The target was a (2Fe-2S)-binding protein from Pseudomonadota: MSYVTLCKAKNIMEGELAAFSIDGDDVMLVWPDGGEMKAFQGTCPHQKVPLWSTFNGRIITCQFHNWVFDGRTGKGLSPTGCELKEYPLRIEDGMVQVQLQP

The starting binder was a nanobody, numbered here sequentially along its chain: QVQLVESGGGSVQPGGSLRLSCVVSGYTYPIYFAGWFRQVPGKGLEWVSGIRVPSGTTYYADSVKGRFTISQDNAKNTVYLQMNSLKPEDTAMYYCAALIRGEGGYYIPKYWGKGTQVTVSS

The two are predicted to dock like this:
Amino acid sequence: MSYVTLCKAKNIMEGELAAFSIDGDDVMLVWPDGGEMKAFQGTCPHQKVPLWSTFNGRIITCQFHNWVFDGRTGKGLSPTGCELKEYPLRIEDGMVQVQLQP
Amino acid sequence: QVQLVESGGGSVQPGGSLRLSCVVSGYTYPIYFAGWFRQVPGKGLEWVSGIRVPSGTTYYADSVKGRFTISQDNAKNTVYLQMNSLKPEDTAMYYCAALIRGEGGYYIPKYWGKGTQVTVSS
Repeated sequence: MSYVTLCKAKNIMEGELAAFSIDGDDVMLVWPDGGEMKAFQGTCPHQKVPLWSTFNGRIITCQFHNWVFDGRTGKGLSPTGCELKEYPLRIEDGMVQVQLQP
Repeated sequence: QVQLVESGGGSVQPGGSLRLSCVVSGYTYPIYFAGWFRQVPGKGLEWVSGIRVPSGTTYYADSVKGRFTISQDNAKNTVYLQMNSLKPEDTAMYYCAALIRGEGGYYIPKYWGKGTQVTVSS
């Protein structure tokens, strides 16, 4: 449906995570090593606090209770029992765009 | 350039109180979220508390709820952590951190202070 432009694609490097806030929606762009850039929710699944996340190229680590997520899928890794919502992403004219509403 | 400077650390006996301050400077766009983390040498970083600057909504780790209070003073560009009923396990280096909007977009980079030591011992 409608896509929102976040940034220039060249501003995101492989192995990196970058956080964004669009009209009250927090979004993380994640580019795992050897994978494709993805867009995930940027808030804690159980609390509406912005994820204060680190990324090592494979694993997203949230500073709240050391929750960990797969950087390729957003799925929680044991013992994390939840997952990050993924948003559709496209690159148009060198710009990273994401769809926040269905 | 953005700078976060913590102060107010020190040594206290168990049951004592300290107030940490974090002065934020060098930003052009609004602070979105600010918070405190702590680290014991050789251990991982632990989140302590956070505040959403626009709304003032506060968040606390379970280990500090009821004892610590985060607040802000926009006029002084300062975030505070009031720490009451301190325990030996609260001994750590305390770091201020903030999410501050970047120029021209929705980007929210993270910034860290250099830390202030808190020691709680008999």

All structures were modelled, and all binding outcomes are predictions drawn from them, not measurements.

Bearing F33W and Y107I, the binder was predicted to bind less strongly than the parent sequence. Its F33, in CDR1, had rested against target V49, P50 and W52, and its Y107, in CDR3, against target F20. With one ring enlarged and the other removed, no reliable binding pose emerged. Neither mutation could be blamed alone, and both were dropped.

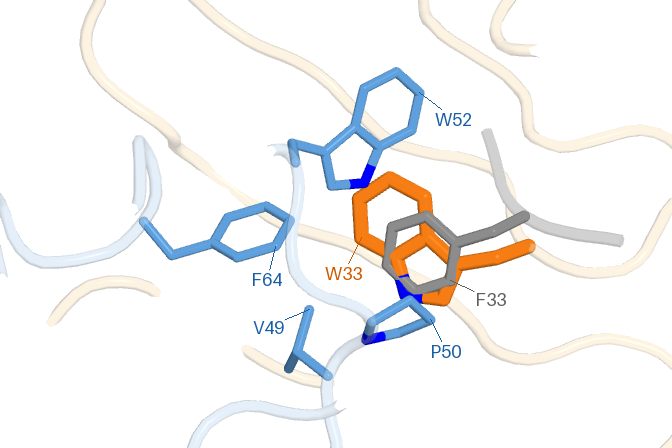
Binder F33W near target V49, P50, W52 and F64, with the old side chain gray, the new one orange and target residues blue. In every panel, a dashed line is a polar contact in that particular model; the description keeps to bonds found in a majority of the models.

With Y32F, R101N, Y106W and Y107A, predicted binding came out about equal. Lacking a hydroxyl, binder F32 lost the hydrogen bonds to target S21 and D26, while N101 kept the bond to the S21 backbone. The pose shifted: binder W106 and A107 only grazed the target around L17, and CDR3 lost its backbone pairing with target A19 and S21. The contacts did not explain why this cost so little. The parent sequence was kept.

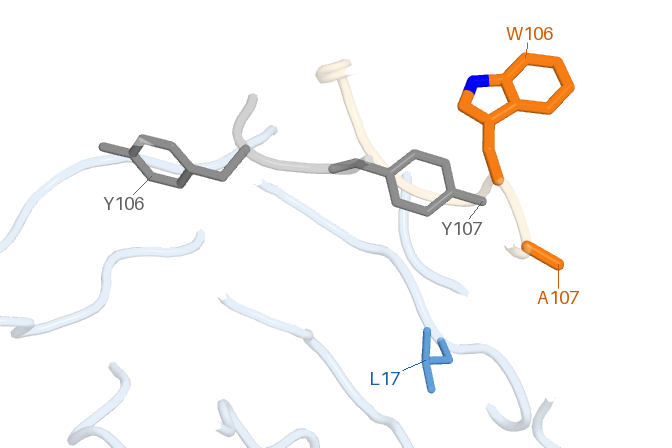
Binder Y106W and Y107A near target L17, with the old binder laid onto the new pose.

Y32D and F33K gave what was predicted to be a poorer binder, with no dependable pose, and were discarded. Binder Y32 had hydrogen-bonded to target S21 and D26. An aspartate there may have been repelled by D26, while lysine at 33 would have brought a charge to the target's nonpolar V49, P50 and W52.

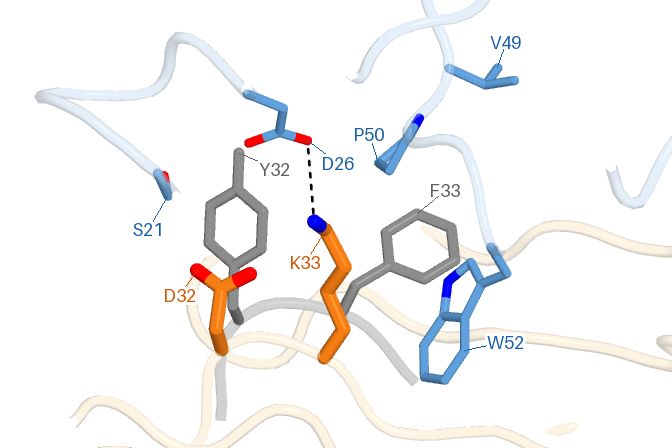
Binder F33K and Y32D beside target S21, D26, V49, P50 and W52.

Checked in silico, F33Q and Y106N looked neutral and were not retained. Binder Q33 still lay against target P50 and W52 but lost V49. Binder N106 gave up much of the tyrosine's packing, yet preserved the backbone pairing with target S21 and added a hydrogen bond to the T5 backbone, which may have offset the losses.

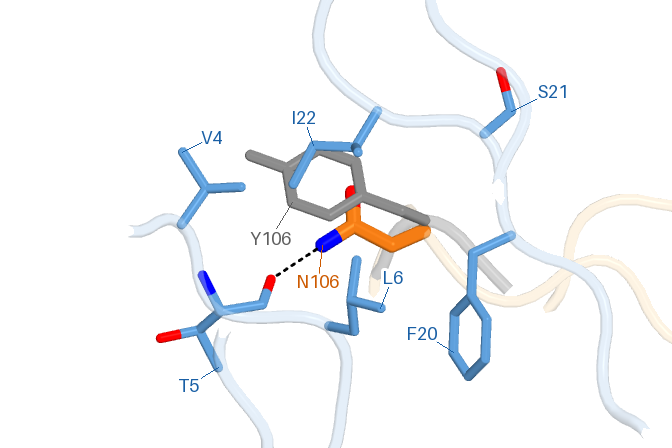
Binder Y106N among target V4, T5, F20, S21 and I22.

Versus the parent sequence, the variant with F33L, G35F, Y59H and R101I was predicted to bind worse, and was set aside. Binder F33 and Y59 had both touched target V49, and R101 had bonded to the target's S21 backbone. Binder G35 had only brushed target W52, so a phenylalanine there might have crowded it, but the variant could not be placed well enough to tell.

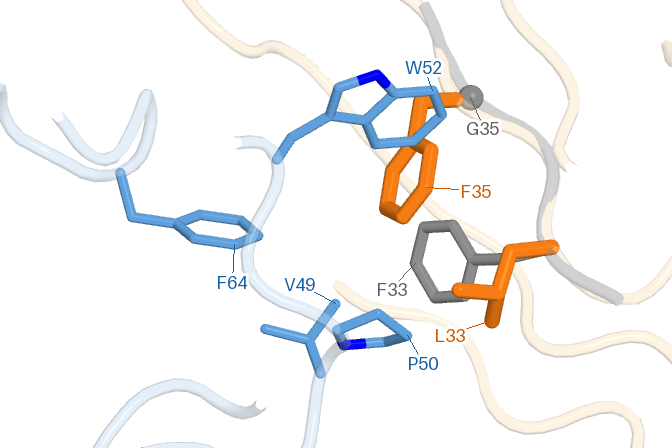
Binder F33L and G35F near target V49, P50, W52 and F64, with the variant laid onto the earlier pose.

Bearing A97R, L99A, Y106H and K110L, the binder was expected to bind less strongly, and the parent sequence stood. Binder A97, L99 and K110 had all packed against target W52, while Y106 had covered target F20, S21 and I22. No convincing pose remained. Adding a bulky charge and trimming a leucine plausibly spoiled the seat for the tryptophan.

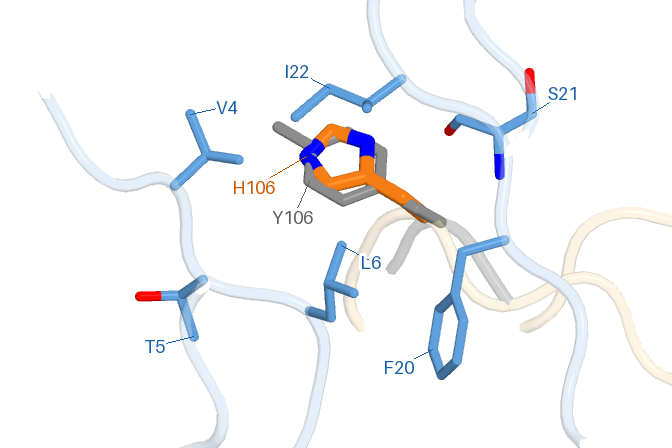
Binder Y106H among target V4, F20, S21 and I22.

With Y32R and Y107N, computed binding came out weaker, and neither was kept. The step replaced the binder tyrosine that bonded to target S21 and D26 and the one that lay on target F20. Arginine might seem a natural partner for D26, but the model offered no trustworthy pose to support such a pairing.

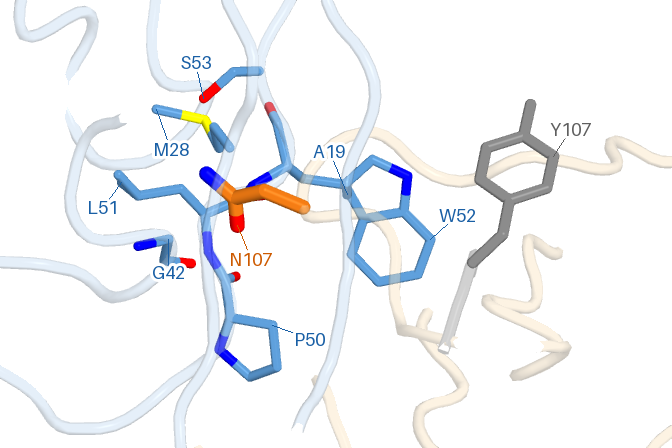
Binder Y107N with target A19, P50, L51 and W52, the variant laid onto the earlier pose.

Y32T, G35F, A97G and A98K made a poorer binder by prediction and were rejected. Threonine was probably too short to reproduce the bonds from binder Y32 to target S21 and D26. The other mutations all altered small residues bordering target W52, where added bulk may not have fitted. Without a settled pose, the cause remained open.

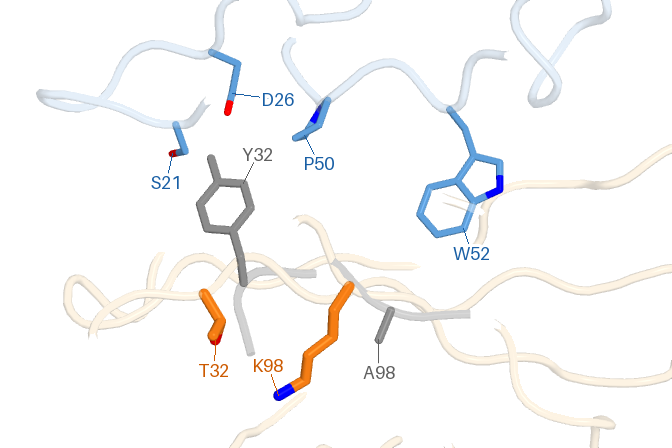
Binder Y32T and A98K near target S21, D26, P50 and W52.

Tested computationally, K110N alone looked like a loss and was abandoned. This CDR3 lysine had packed against target W52 and hydrogen-bonded to the S53 backbone, whereas the variant had no reliable pose. Lysine offers a stretch of hydrocarbon that can lie against an aromatic ring, and the short, polar asparagine probably could not supply that surface.

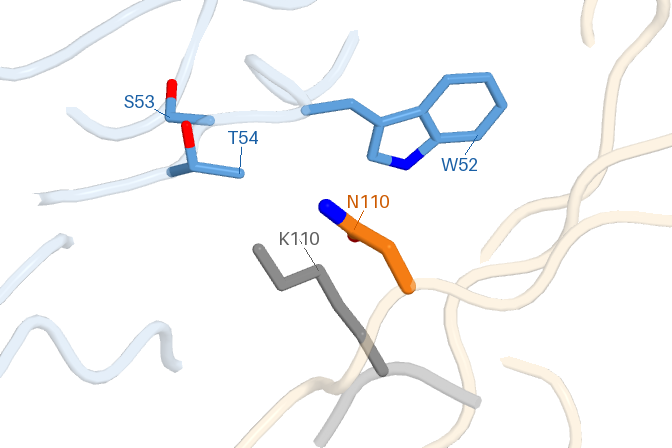
Binder K110N beside target W52, S53 and T54.

Versus the parent sequence, the combination of Y32S, F33L, Y59R and Y107F bound worse in the model and went no further. It removed the binder rings at 32, 33 and 59, which between them had covered target V49 and P50, while keeping a ring where Y107 had met target F20. Lost packing was a plausible cause, though the new pose was too uncertain to interpret.

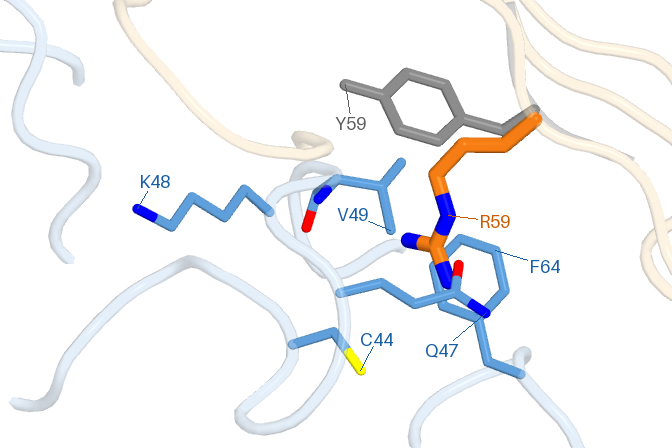
Binder Y59R near target Q47, K48, V49 and F64, with the variant laid onto the earlier pose.

Bearing R101L and Y106K, the binder was predicted to bind more strongly, and it became the parent sequence. Locally, contact diminished: binder L101 only skimmed target S21, and K106 retained only the packing on target F20. However, CDR3 changed register along the target strand. Binder G105 took over the backbone pairing with S21 from position 106, and Y107 took over that with target A19 from I108. The gain probably came from this realignment, which could not be assigned to either mutation alone.

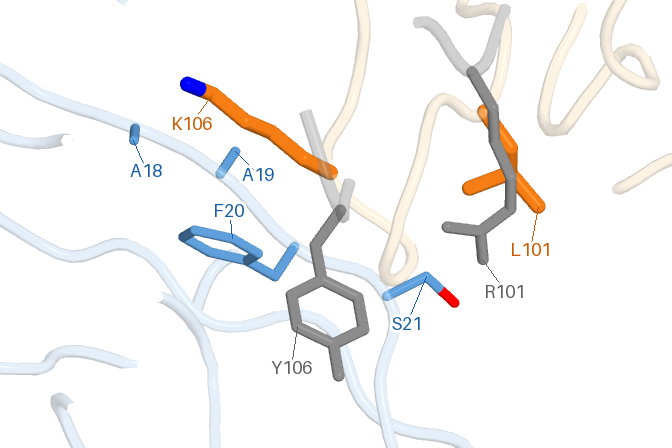
Binder Y106K and R101L along target A18 to S21, with the old binder laid onto the new pose.

With F33I, R52L, L101D and K110E, predicted binding came out far weaker, with no credible pose, and the parent sequence stayed. Binder R52, in CDR2, had formed a salt bridge with target D26 and a hydrogen bond to the K48 backbone, neither of which a leucine side chain can make. The step also took an aromatic ring away from target W52 and introduced acids near target S21 and W52.

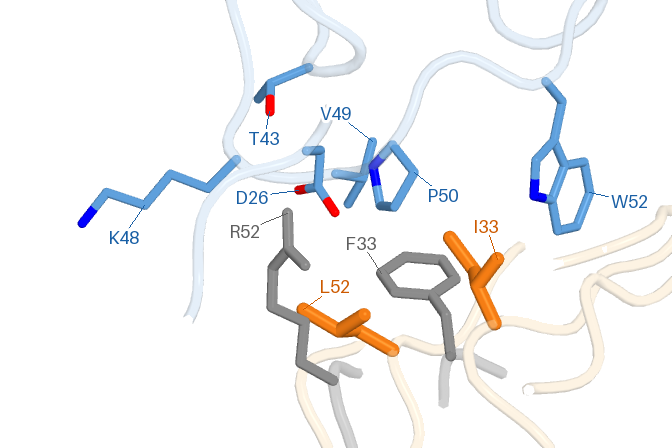
Binder F33I and R52L near target D26, K48, P50 and W52.

Y32I, R52T, L99R and Y107F yielded what was expected to be a far poorer binder, and were discarded. Binder Y32, R52 and the realigned Y107 had all made polar contacts with target D26, and the step removed every group responsible. It also put a charge where binder L99 had met target W52. Either change could account for the lack of a well-defined pose.

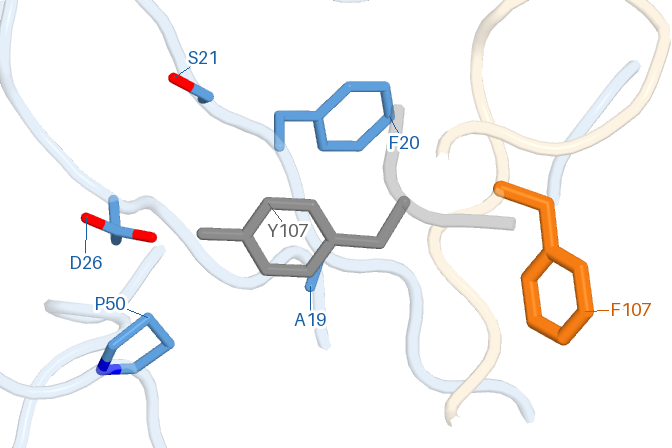
Binder Y107F near target A19, F20, S21 and D26, with the variant laid onto the earlier pose.

Checked in silico, Y32H, I100L, P109G and K110P looked like an improvement, and all were carried forward. Binder H32 kept a hydrogen bond to target S21 but not to D26. Binder P110 maintained the packing on target W52, suggesting that nonpolar surface mattered more there than charge. Binder positions 100 and 109 made no lasting target contact before or after. The contacts did not explain the gain, although glycine and proline may have altered the loop's preferred shape.

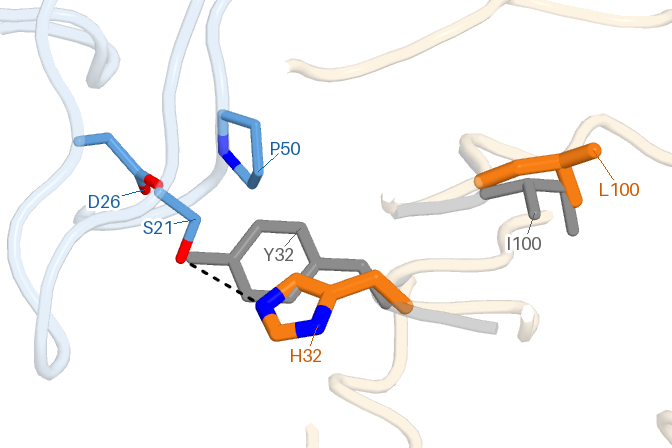
Binder Y32H and I100L with target S21, D26 and P50.

Versus this parent sequence, the variant with H32E, R52Q, L99G and G105P was predicted to bind far worse; it lacked a dependable pose and was dropped. Glutamine could not preserve the salt bridge to target D26, and glutamate brought a like charge nearby. Glycine removed the side chain lying on target P50 and W52. Proline, rigid and without an amide hydrogen, may have disrupted the backbone pairing of binder G105 with target S21.

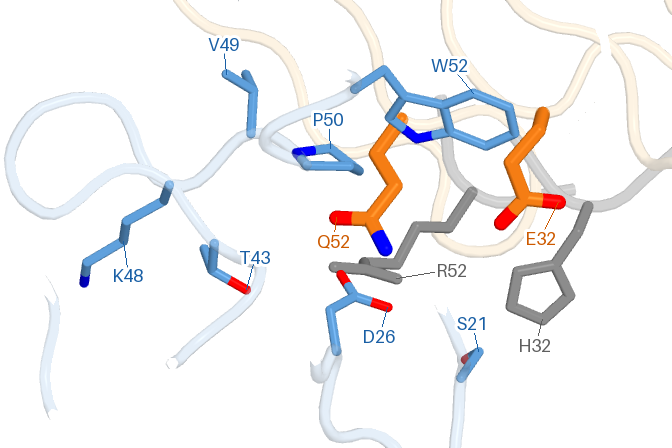
Binder R52Q and H32E near target S21, D26, K48 and P50.

Bearing L99I alone, the binder was predicted to bind more strongly, and the mutation joined the parent sequence. Isoleucine kept the contact with target W52 and gave up P50. Elsewhere, binder H32 switched its hydrogen bond from target S21 to D26, and Y107 lost some packing on both. Branching closer to the backbone may have adjusted CDR3 enough to improve the polar arrangement around the aspartate.

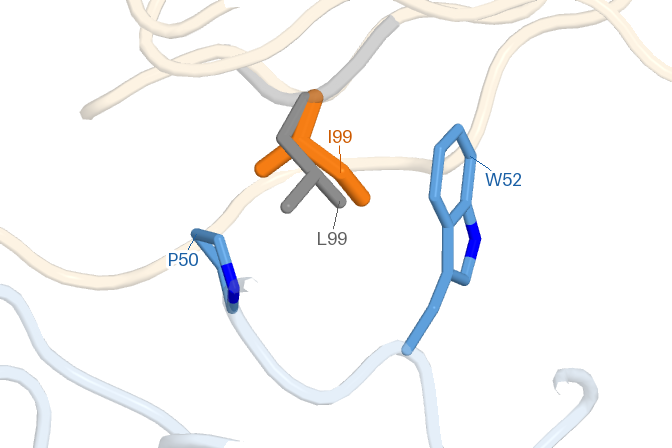
Binder L99I beside target P50 and W52.

With E103S and Y107L, computed binding came out far weaker, and both were rejected. Binder position 103 had no persistent target contact in either form. Binder L107 preserved the backbone pairing with target A19 and the packing on A19 and F20, but could not hydrogen-bond to target D26. That pointed to the tyrosine hydroxyl, although binder R52 and L101 also lost packing and E103S could have contributed.

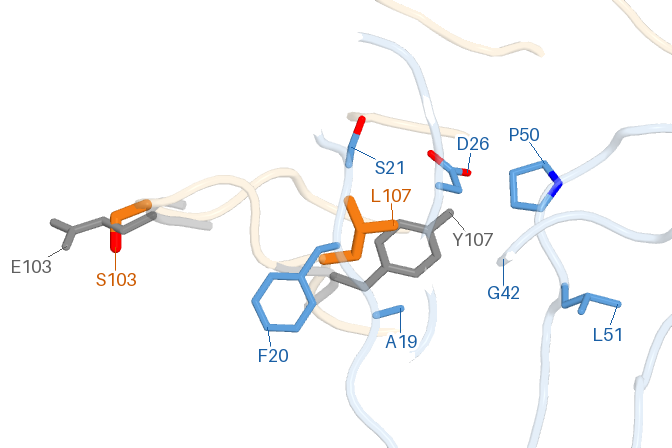
Binder Y107L and E103S with target A19, F20, S21 and D26.

A98P and Y107A produced a far poorer binder by prediction and were not kept. Binder A107 still paired with target A19 but lost both F20 and D26, while binder H32 moved its hydrogen bond from D26 back to S21. Binder P98 lacked the alanine's faint contact with target W52. Y107A had been tolerated in the second step, amid other mutations and in a different pose, so the tyrosine may have mattered more once CDR3 realigned; the proline could also have been responsible.

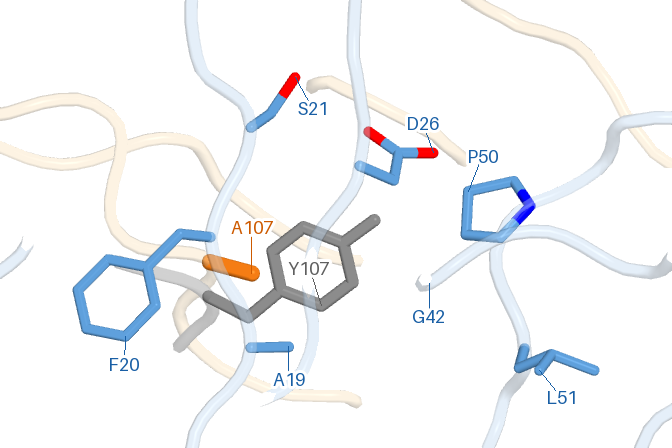
Binder Y107A near target A19, F20, S21 and D26.

The best design overall carried Y32H, L99I, I100L, R101L, Y106K, P109G and K110P. It was predicted to bind far better than the starting nanobody, with moderate confidence in the modelled interface.

Its sequence was: QVQLVESGGGSVQPGGSLRLSCVVSGYTYPIHFAGWFRQVPGKGLEWVSGIRVPSGTTYYADSVKGRFTISQDNAKNTVYLQMNSLKPEDTAMYYCAAILLGEGGKYIGPYWGKGTQVTVSS

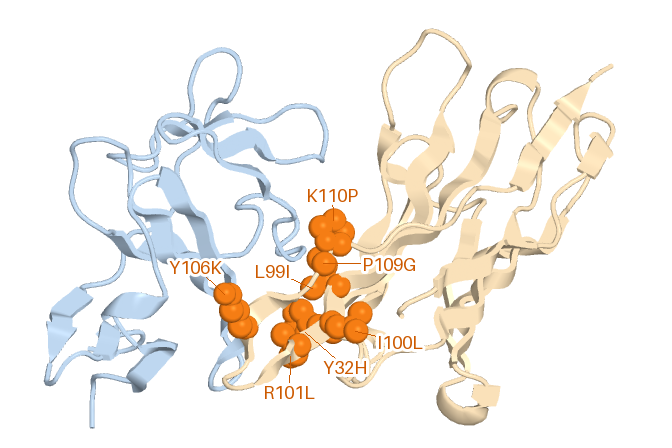
The whole final complex, with the target pale blue, the binder pale orange and side chains that differ from the start as orange spheres.

The predictions favored a binder that met three features of this target. The first was the nonpolar patch of V49, P50 and W52. The binder covered it with aromatic F33, F37 and Y59 and with compact aliphatic A97, I99 and P110, while framework W47 reached the neighboring target F64 and H65. Single mutations supported isoleucine over leucine at 99 and argued against asparagine at 110.

The second was target D26, best served by a positive charge at binder R52 and hydrogen-bonding rings at H32 and Y107. The third was the target strand from A19 to S21, paired with the backbone of binder G105 and Y107, with K106 and Y107 against target F20 and L101 against S21.

The predictions disfavored charged replacements at binder 32, 33, 97 and 99, bulk at 35, proline at 105, and the loss of R52 or of the realigned Y107. These cautions all came from mutations made in combination, so each is an inference about the individual position.